The target was mycothiol maleylpyruvate isomerase from Amycolatopsis.

Target sequence: MADWTRRLAHEFAIHRLDAESALAEPPVTRYRTEFAEDGIDEFLAFLTPRRARPSGREGIVQVSTDTRTWTVLLQPDGPPMLGEGVPDLTLAGPADEVYRALWGRPNHAENVGDATLLEPLAAP

Starting nanobody, numbered sequentially along the chain: QVQLVESGGGSVQPGGSLRLSCVVSGYTSSIDAVGWFRQVPGKGLEWVSGIERKPDPAYYADSVKGRFTISQDNAKNTVYLQMNSLKPEDTAMYYCAALELHPRRGHSRGYWGKGTQVTVSS

A model of the two together, with the target as the first chain:
Amino acid sequence: MADWTRRLAHEFAIHRLDAESALAEPPVTRYRTEFAEDGIDEFLAFLTPRRARPSGREGIVQVSTDTRTWTVLLQPDGPPMLGEGVPDLTLAGPADEVYRALWGRPNHAENVGDATLLEPLAAP
Amino acid sequence: QVQLVESGGGSVQPGGSLRLSCVVSGYTSSIDAVGWFRQVPGKGLEWVSGIERKPDPAYYADSVKGRFTISQDNAKNTVYLQMNSLKPEDTAMYYCAALELHPRRGHSRGYWGKGTQVTVSS
Repeated sequence: MADWTRRLAHEFAIHRLDAESALAEPPVTRYRTEFAEDGIDEFLAFLTPRRARPSGREGIVQVSTDTRTWTVLLQPDGPPMLGEGVPDLTLAGPADEVYRALWGRPNHAENVGDATLLEPLAAP
Repeated sequence: QVQLVESGGGSVQPGGSLRLSCVVSGYTSSIDAVGWFRQVPGKGLEWVSGIERKPDPAYYADSVKGRFTISQDNAKNTVYLQMNSLKPEDTAMYYCAALELHPRRGHSRGYWGKGTQVTVSS
């Protein structure tokens, strides 16, 4: 998927979560696994490495779905970057829950380890 | 306020065609892109197609390329999704969505319709 098309698709999707959370009795939208994993990959491999804001923390975060794993290096003076290492935090769950977690929306993804490392990784 | 109303859903046999419509109130004043998503029973929400207002390039998910065509009629504030060669796996609730993009402010807004059902079965 072209980078611009990919950005638009996930921009639409994230705004749906916000629209649903404004309802008194919000329905639970579930994202299809392949779409959510594409969103996780875009977030970690494309968006976060291009942040102007530094992570402000050092650590290694493993992000895992049932089918895929990403390893993210948090650096105090730079943006998060994909890399290798033994994780200080594992963020795991169904792809749609992990996708929500990275975008800072309500979710049921599991955090194992130093959960404070999620904040510098996730969207504000 | 931007509002979106989908129509044109229904039941069709495999290989058949349907044309969905999305009428956008306020479309010409604030909307930069319109897209279609679908909620597949038991599988979840996924992106289908999108079109930018100007220039009007169209985009498609790999699963629908060559079968679906998105288009727009700005005089009617309407976006269409022509769905040909329909398959049972295309069965879903189809939603129209619109984006306002505000690069100078660093944020955007999204609007969603309530959906229209498409069922493809023998």

All structures and binding effects described here were computed, and none was measured.

## Candidate 1: G110L

In the binder's CDR3, G110 grazed the target's H15. With G110L, predicted binding was far weaker than for the starting design, the first incumbent. The complex could not be modelled reliably, so no contacts explained the drop. Replacing glycine adds bulk and restricts the backbone, which the loop may have tolerated poorly in these surroundings.

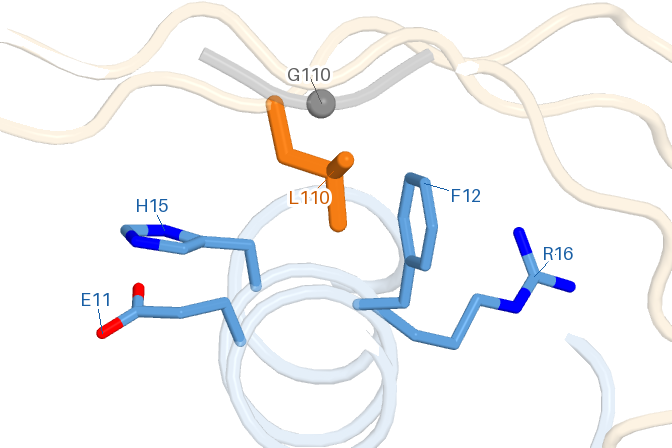
G110L beside target E11, F12, H15 and R16, with the old side chain gray, the new one orange and target residues blue. Here and below, any dashes link polar atoms that lie close in one sampled model; only those that persist from model to model count as bonds in the text.

## Candidate 2: A33I/V34Y/E52L/Y59Q

A33 and V34 in CDR1 brushed target F12. In CDR2, E52 lay against target W4, and Y59 against W4 and T5. The candidate scored below the incumbent. Its placement was uncertain. Crowding near F12 or the loss of an aromatic partner for W4 were possible causes, but no substitution could be singled out.

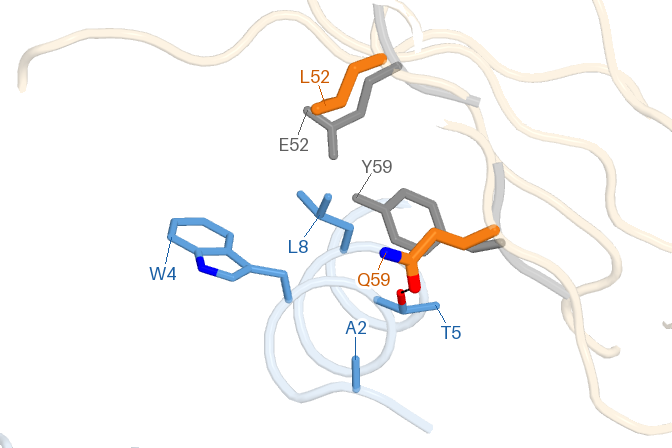
Y59Q and E52L with target A2, W4, T5 and L8.

## Candidate 3: D56L

D56 in CDR2 made no lasting contact with the target. Predicted binding was essentially unchanged by D56L. The leucine also found no steady partner, which probably explained why exchanging a charge for a hydrophobic group mattered so little.

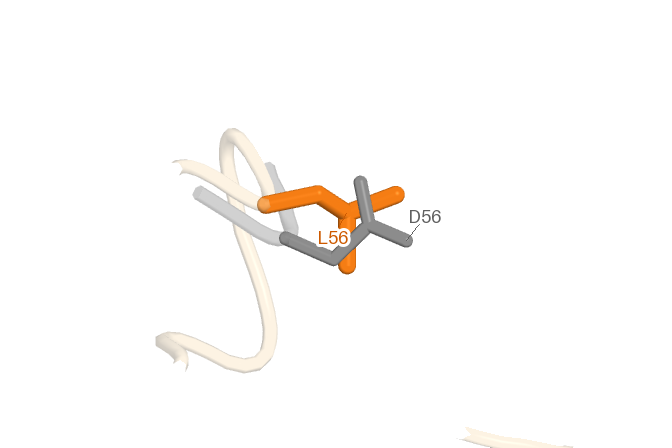
D56L, with no target residue near enough to draw.

## Candidate 4: L99Y/R109S

In CDR3, L99 rested against target L8, E11 and F12, while R109 only skimmed target H15. The pair was predicted to diminish binding. No dependable pose emerged. Tyrosine's rigid ring may have fitted poorly where leucine had sat, although its effect was not separated from that of R109S.

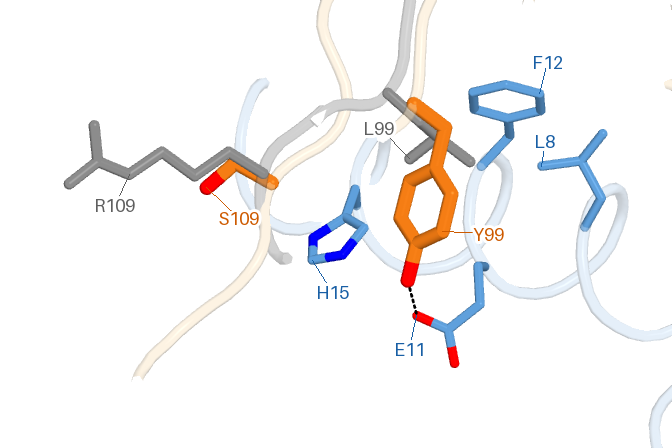
L99Y and R109S with target L8, E11, F12 and H15.

## Candidate 5: A33L/E52D/A97M/G110H

A33 lightly touched target F12, and A97 in CDR3 sat against that ring. E52 contacted target W4, and G110 grazed target H15. This candidate was far inferior by the score, and its binding mode was unresolved. Three small residues had grown at once near the target helix, so crowding was plausible, though shortening residue 52 could also have contributed.

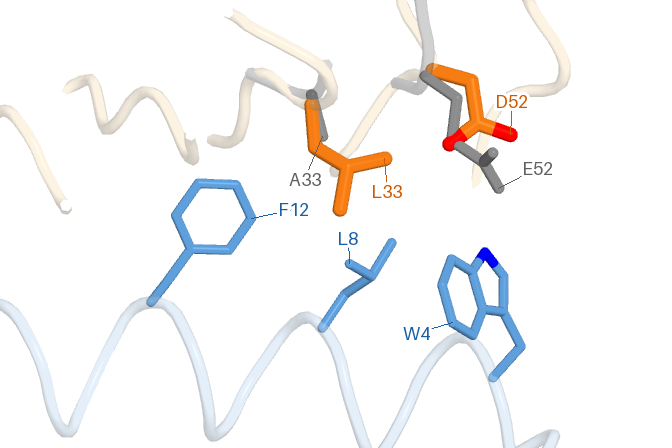
A33L and E52D, laid onto the earlier design's pose, with target W4, L8 and F12.

## Candidate 6: R104E/R105E/H107G/R109D

Of these CDR3 residues, only R109 reached the target with any consistency, glancing off H15. The candidate was predicted to bind more weakly than the incumbent. No trustworthy interface was available to explain why. Turning three arginines into acids may have altered the loop's shape or disfavored its approach to target E11.

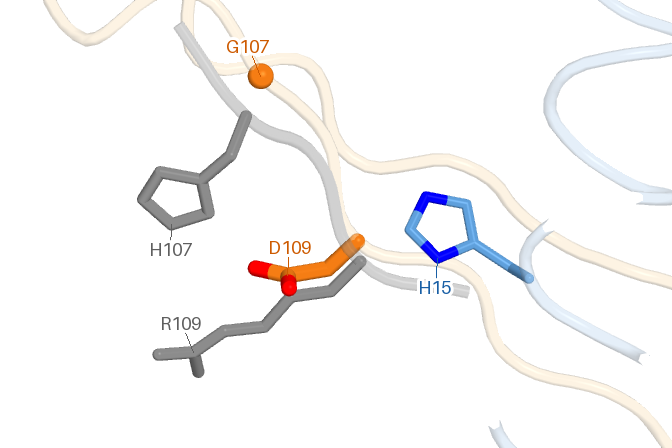
R109D and H107G with target H15.

## Candidate 7: G35N

G35 in CDR1 made slight contact with target F12. G35N scored far below the incumbent. The model could not place the binder with confidence, but asparagine was plausibly too large or too polar for the space beside the phenyl ring. A buried amide is costly unless it finds hydrogen-bond partners.

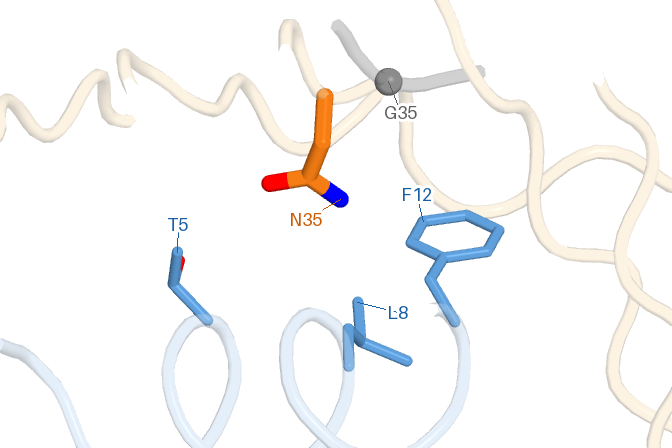
G35N with target T5, L8 and F12.

## Candidate 8: A97V

The methyl group of A97 nestled against target F12. A97V was predicted to diminish binding sharply, and it left the pose in doubt. Since valine is also hydrophobic, size was the likelier problem: its branched side chain may have taken room that F12 needed.

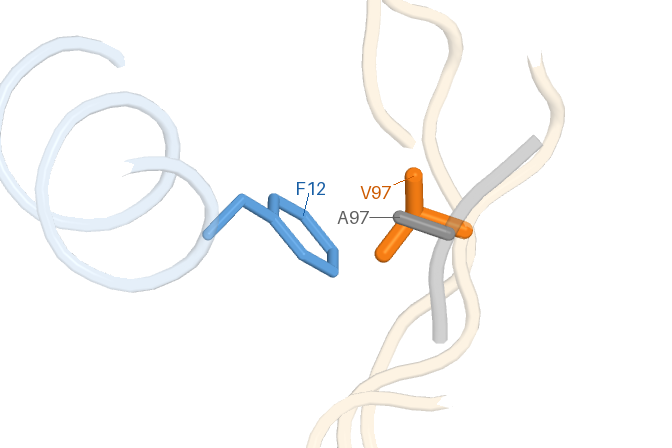
A97V with target F12.

## Candidate 9: P103L/R105E/H107G/R109P

P103, R105 and H107 in CDR3 had no persistent target partners, and R109 brushed target H15. Predicted binding was much weaker. There was no credible pose to inspect. Removing one proline while adding another and a glycine could have reshaped the loop, disturbing residues that did touch the target.

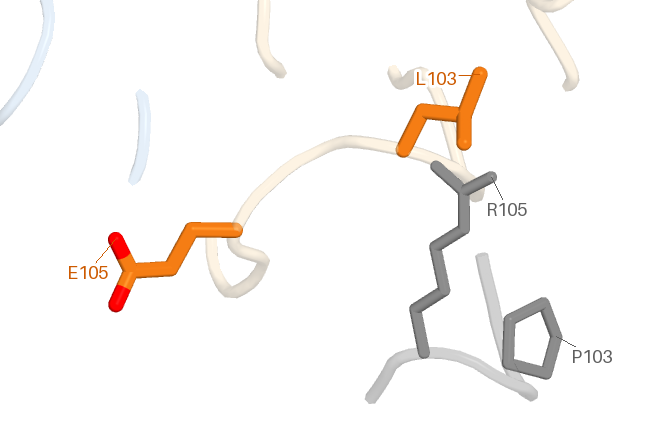
P103L and R105E, laid onto the earlier design's pose, with no target residue near enough to draw.

## Candidate 10: E52L/Y59Q/A97L/G110Y

E52 and Y59 flanked target W4, with Y59 also meeting T5. A97 lay against target F12, and G110 skimmed H15. The combination was greatly inferior by the score and gave no reliable complex. Enlarging A97 was one suspect, given the valine result, but the other substitutions could have shared the blame.

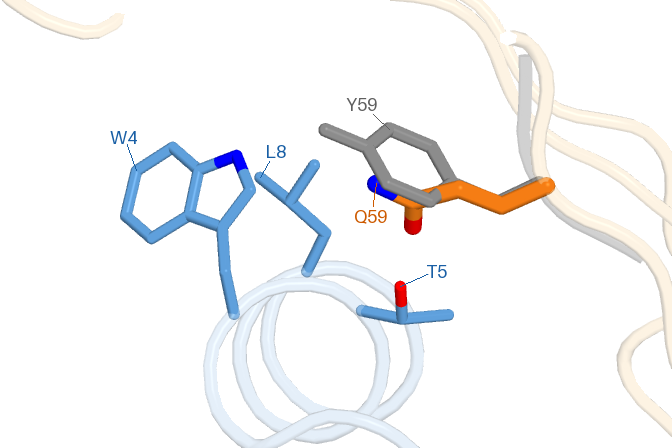
Y59Q, laid onto the earlier design's pose, with target W4, T5 and L8.

## Candidate 11: R109N

R109 in CDR3 had only a marginal contact with target H15. R109N scored about level with the incumbent, so the starting design remained in place. Asparagine kept the same light touch, suggesting that arginine's length and charge were dispensable here.

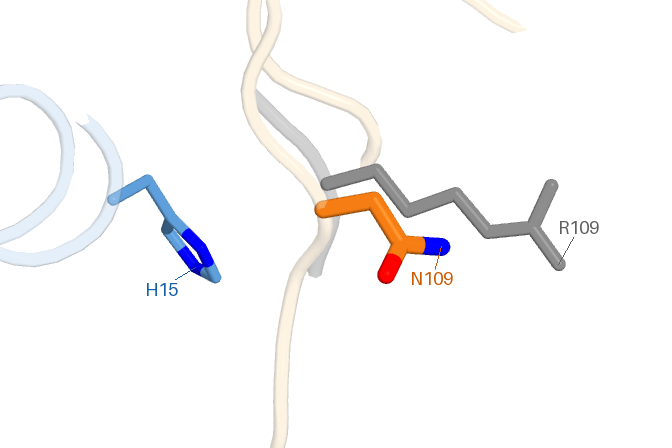
R109N with target H15.

## Candidate 12: V34A/L99K

V34 brushed target F12, while L99 contacted target L8, E11 and F12. Predicted binding was stronger, and this candidate became the incumbent.

A34 still grazed F12. K99 gave up the L8 contact but stayed against F12 and formed a salt bridge with E11. Lysine probably suited this spot because its flexible hydrocarbon stem could lie along the ring while its charged tip met the acid. The gain came despite binder S108 losing its hydrogen bonds to target E11 and H15, and neither substitution was tested alone.

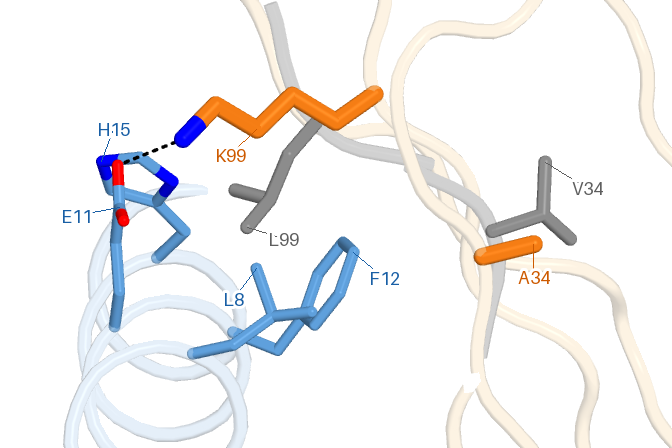
L99K and V34A with target L8, E11, F12 and H15.

## Candidate 13: G35A/D56L/Y59M/G110L

In the new incumbent, G35 and G110 lightly touched target F12 and H15, respectively. D56 had no stable partner, and Y59 rested on target T5. Together the substitutions were predicted to boost binding, and all four were carried forward.

A35 now pressed against target F12, L56 reached W4, and M59 met A2 and T5. L110 lay against target E11, F12 and H15 and made a backbone hydrogen bond with H15. Elsewhere, binder F37 gained contact with target F35, and binder S108 again hydrogen-bonded to H15.

Fuller nonpolar packing was a likely reason, though the credit could not be assigned. G110L had scored far below the start on its own, so its effect apparently depended on the surrounding residues.

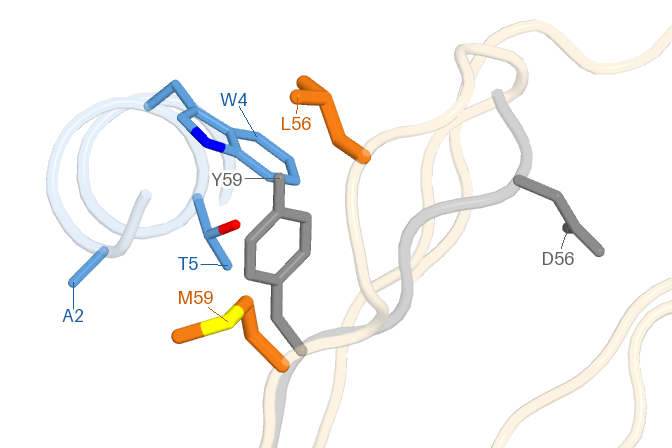
Y59M and D56L with target A2, W4 and T5.

## Candidate 14: L56D

L56 lay against target W4, and L56D restored the original aspartate. Predicted binding was about the same, and the incumbent kept its leucine. Aspartate lost the W4 contact, which therefore seemed to contribute little. A visible contact need not improve a design.

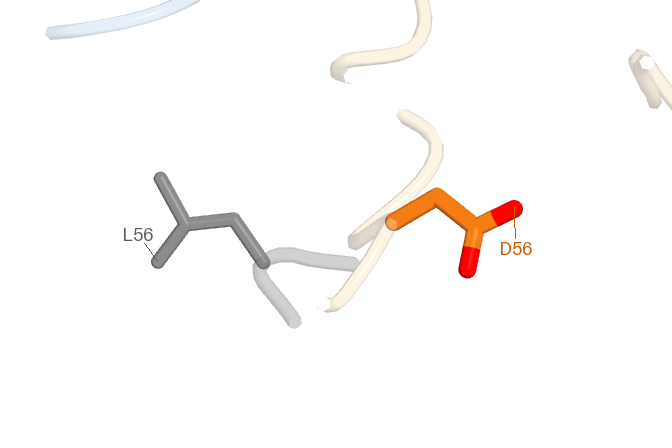
L56D, with the old binder laid onto the new pose and no target residue near enough to draw.

## Candidate 15: E52H

E52 in CDR2 now contacted target W4 and L8. With E52H, the binder was predicted to bind more tightly, and the substitution was kept. H52 retained only the W4 contact, so the gain did not come from additional partners. A largely neutral aromatic ring may have suited the tryptophan better than a carboxylate. Leucine and aspartate had appeared here only in combinations, leaving their own effects unknown.

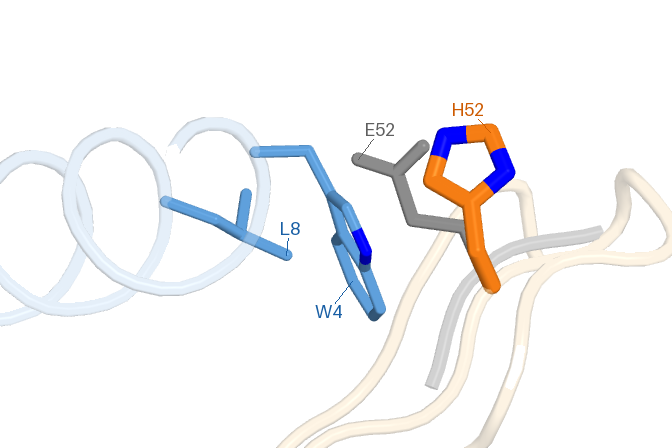
E52H with target W4 and L8.

## What the target wants

The best design overall was candidate 15, carrying V34A/G35A/E52H/D56L/Y59M/L99K/G110L. It scored far above the start, with a confidently predicted interface.

Final sequence: QVQLVESGGGSVQPGGSLRLSCVVSGYTSSIDAAAWFRQVPGKGLEWVSGIHRKPLPAMYADSVKGRFTISQDNAKNTVYLQMNSLKPEDTAMYYCAAKELHPRRGHSRLYWGKGTQVTVSS

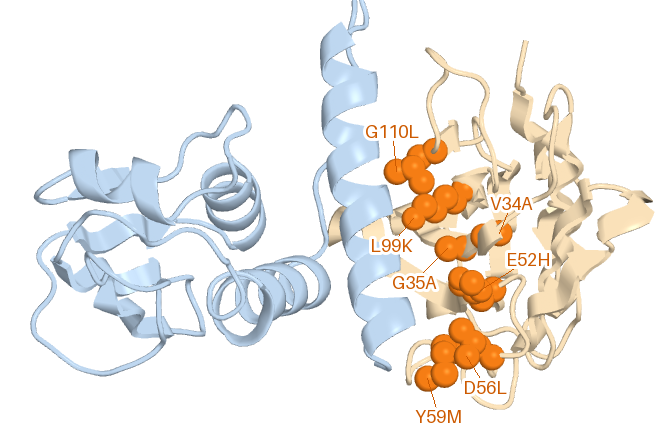
The final complex, with the target pale blue, the binder pale orange and side chains that differ from the start as orange spheres.

The predictions favored a close, largely nonpolar fit around target F12, with small alanines at binder positions 35 and 97 and larger residues at F37, L110 and W112. Lysine at 99 added a positive partner for target E11, while binder S108 and L110 hydrogen-bonded to target H15. Near the target's N-terminus, histidine at 52 was favored beside W4, with M59 and W47 providing further packing.

The framework also held the target's T29 to R32 loop, through backbone hydrogen bonds from binder L45 and a salt bridge from binder E46 to R32. These residues were never varied, so their importance was inferred from contacts alone.

Binder positions 56 and 109 tolerated the single substitutions tried. The predictions argued against enlarging A97, placing asparagine at 35, introducing leucine at 110 without accompanying changes, and extensively altering the charge or backbone flexibility of the CDR3 tip.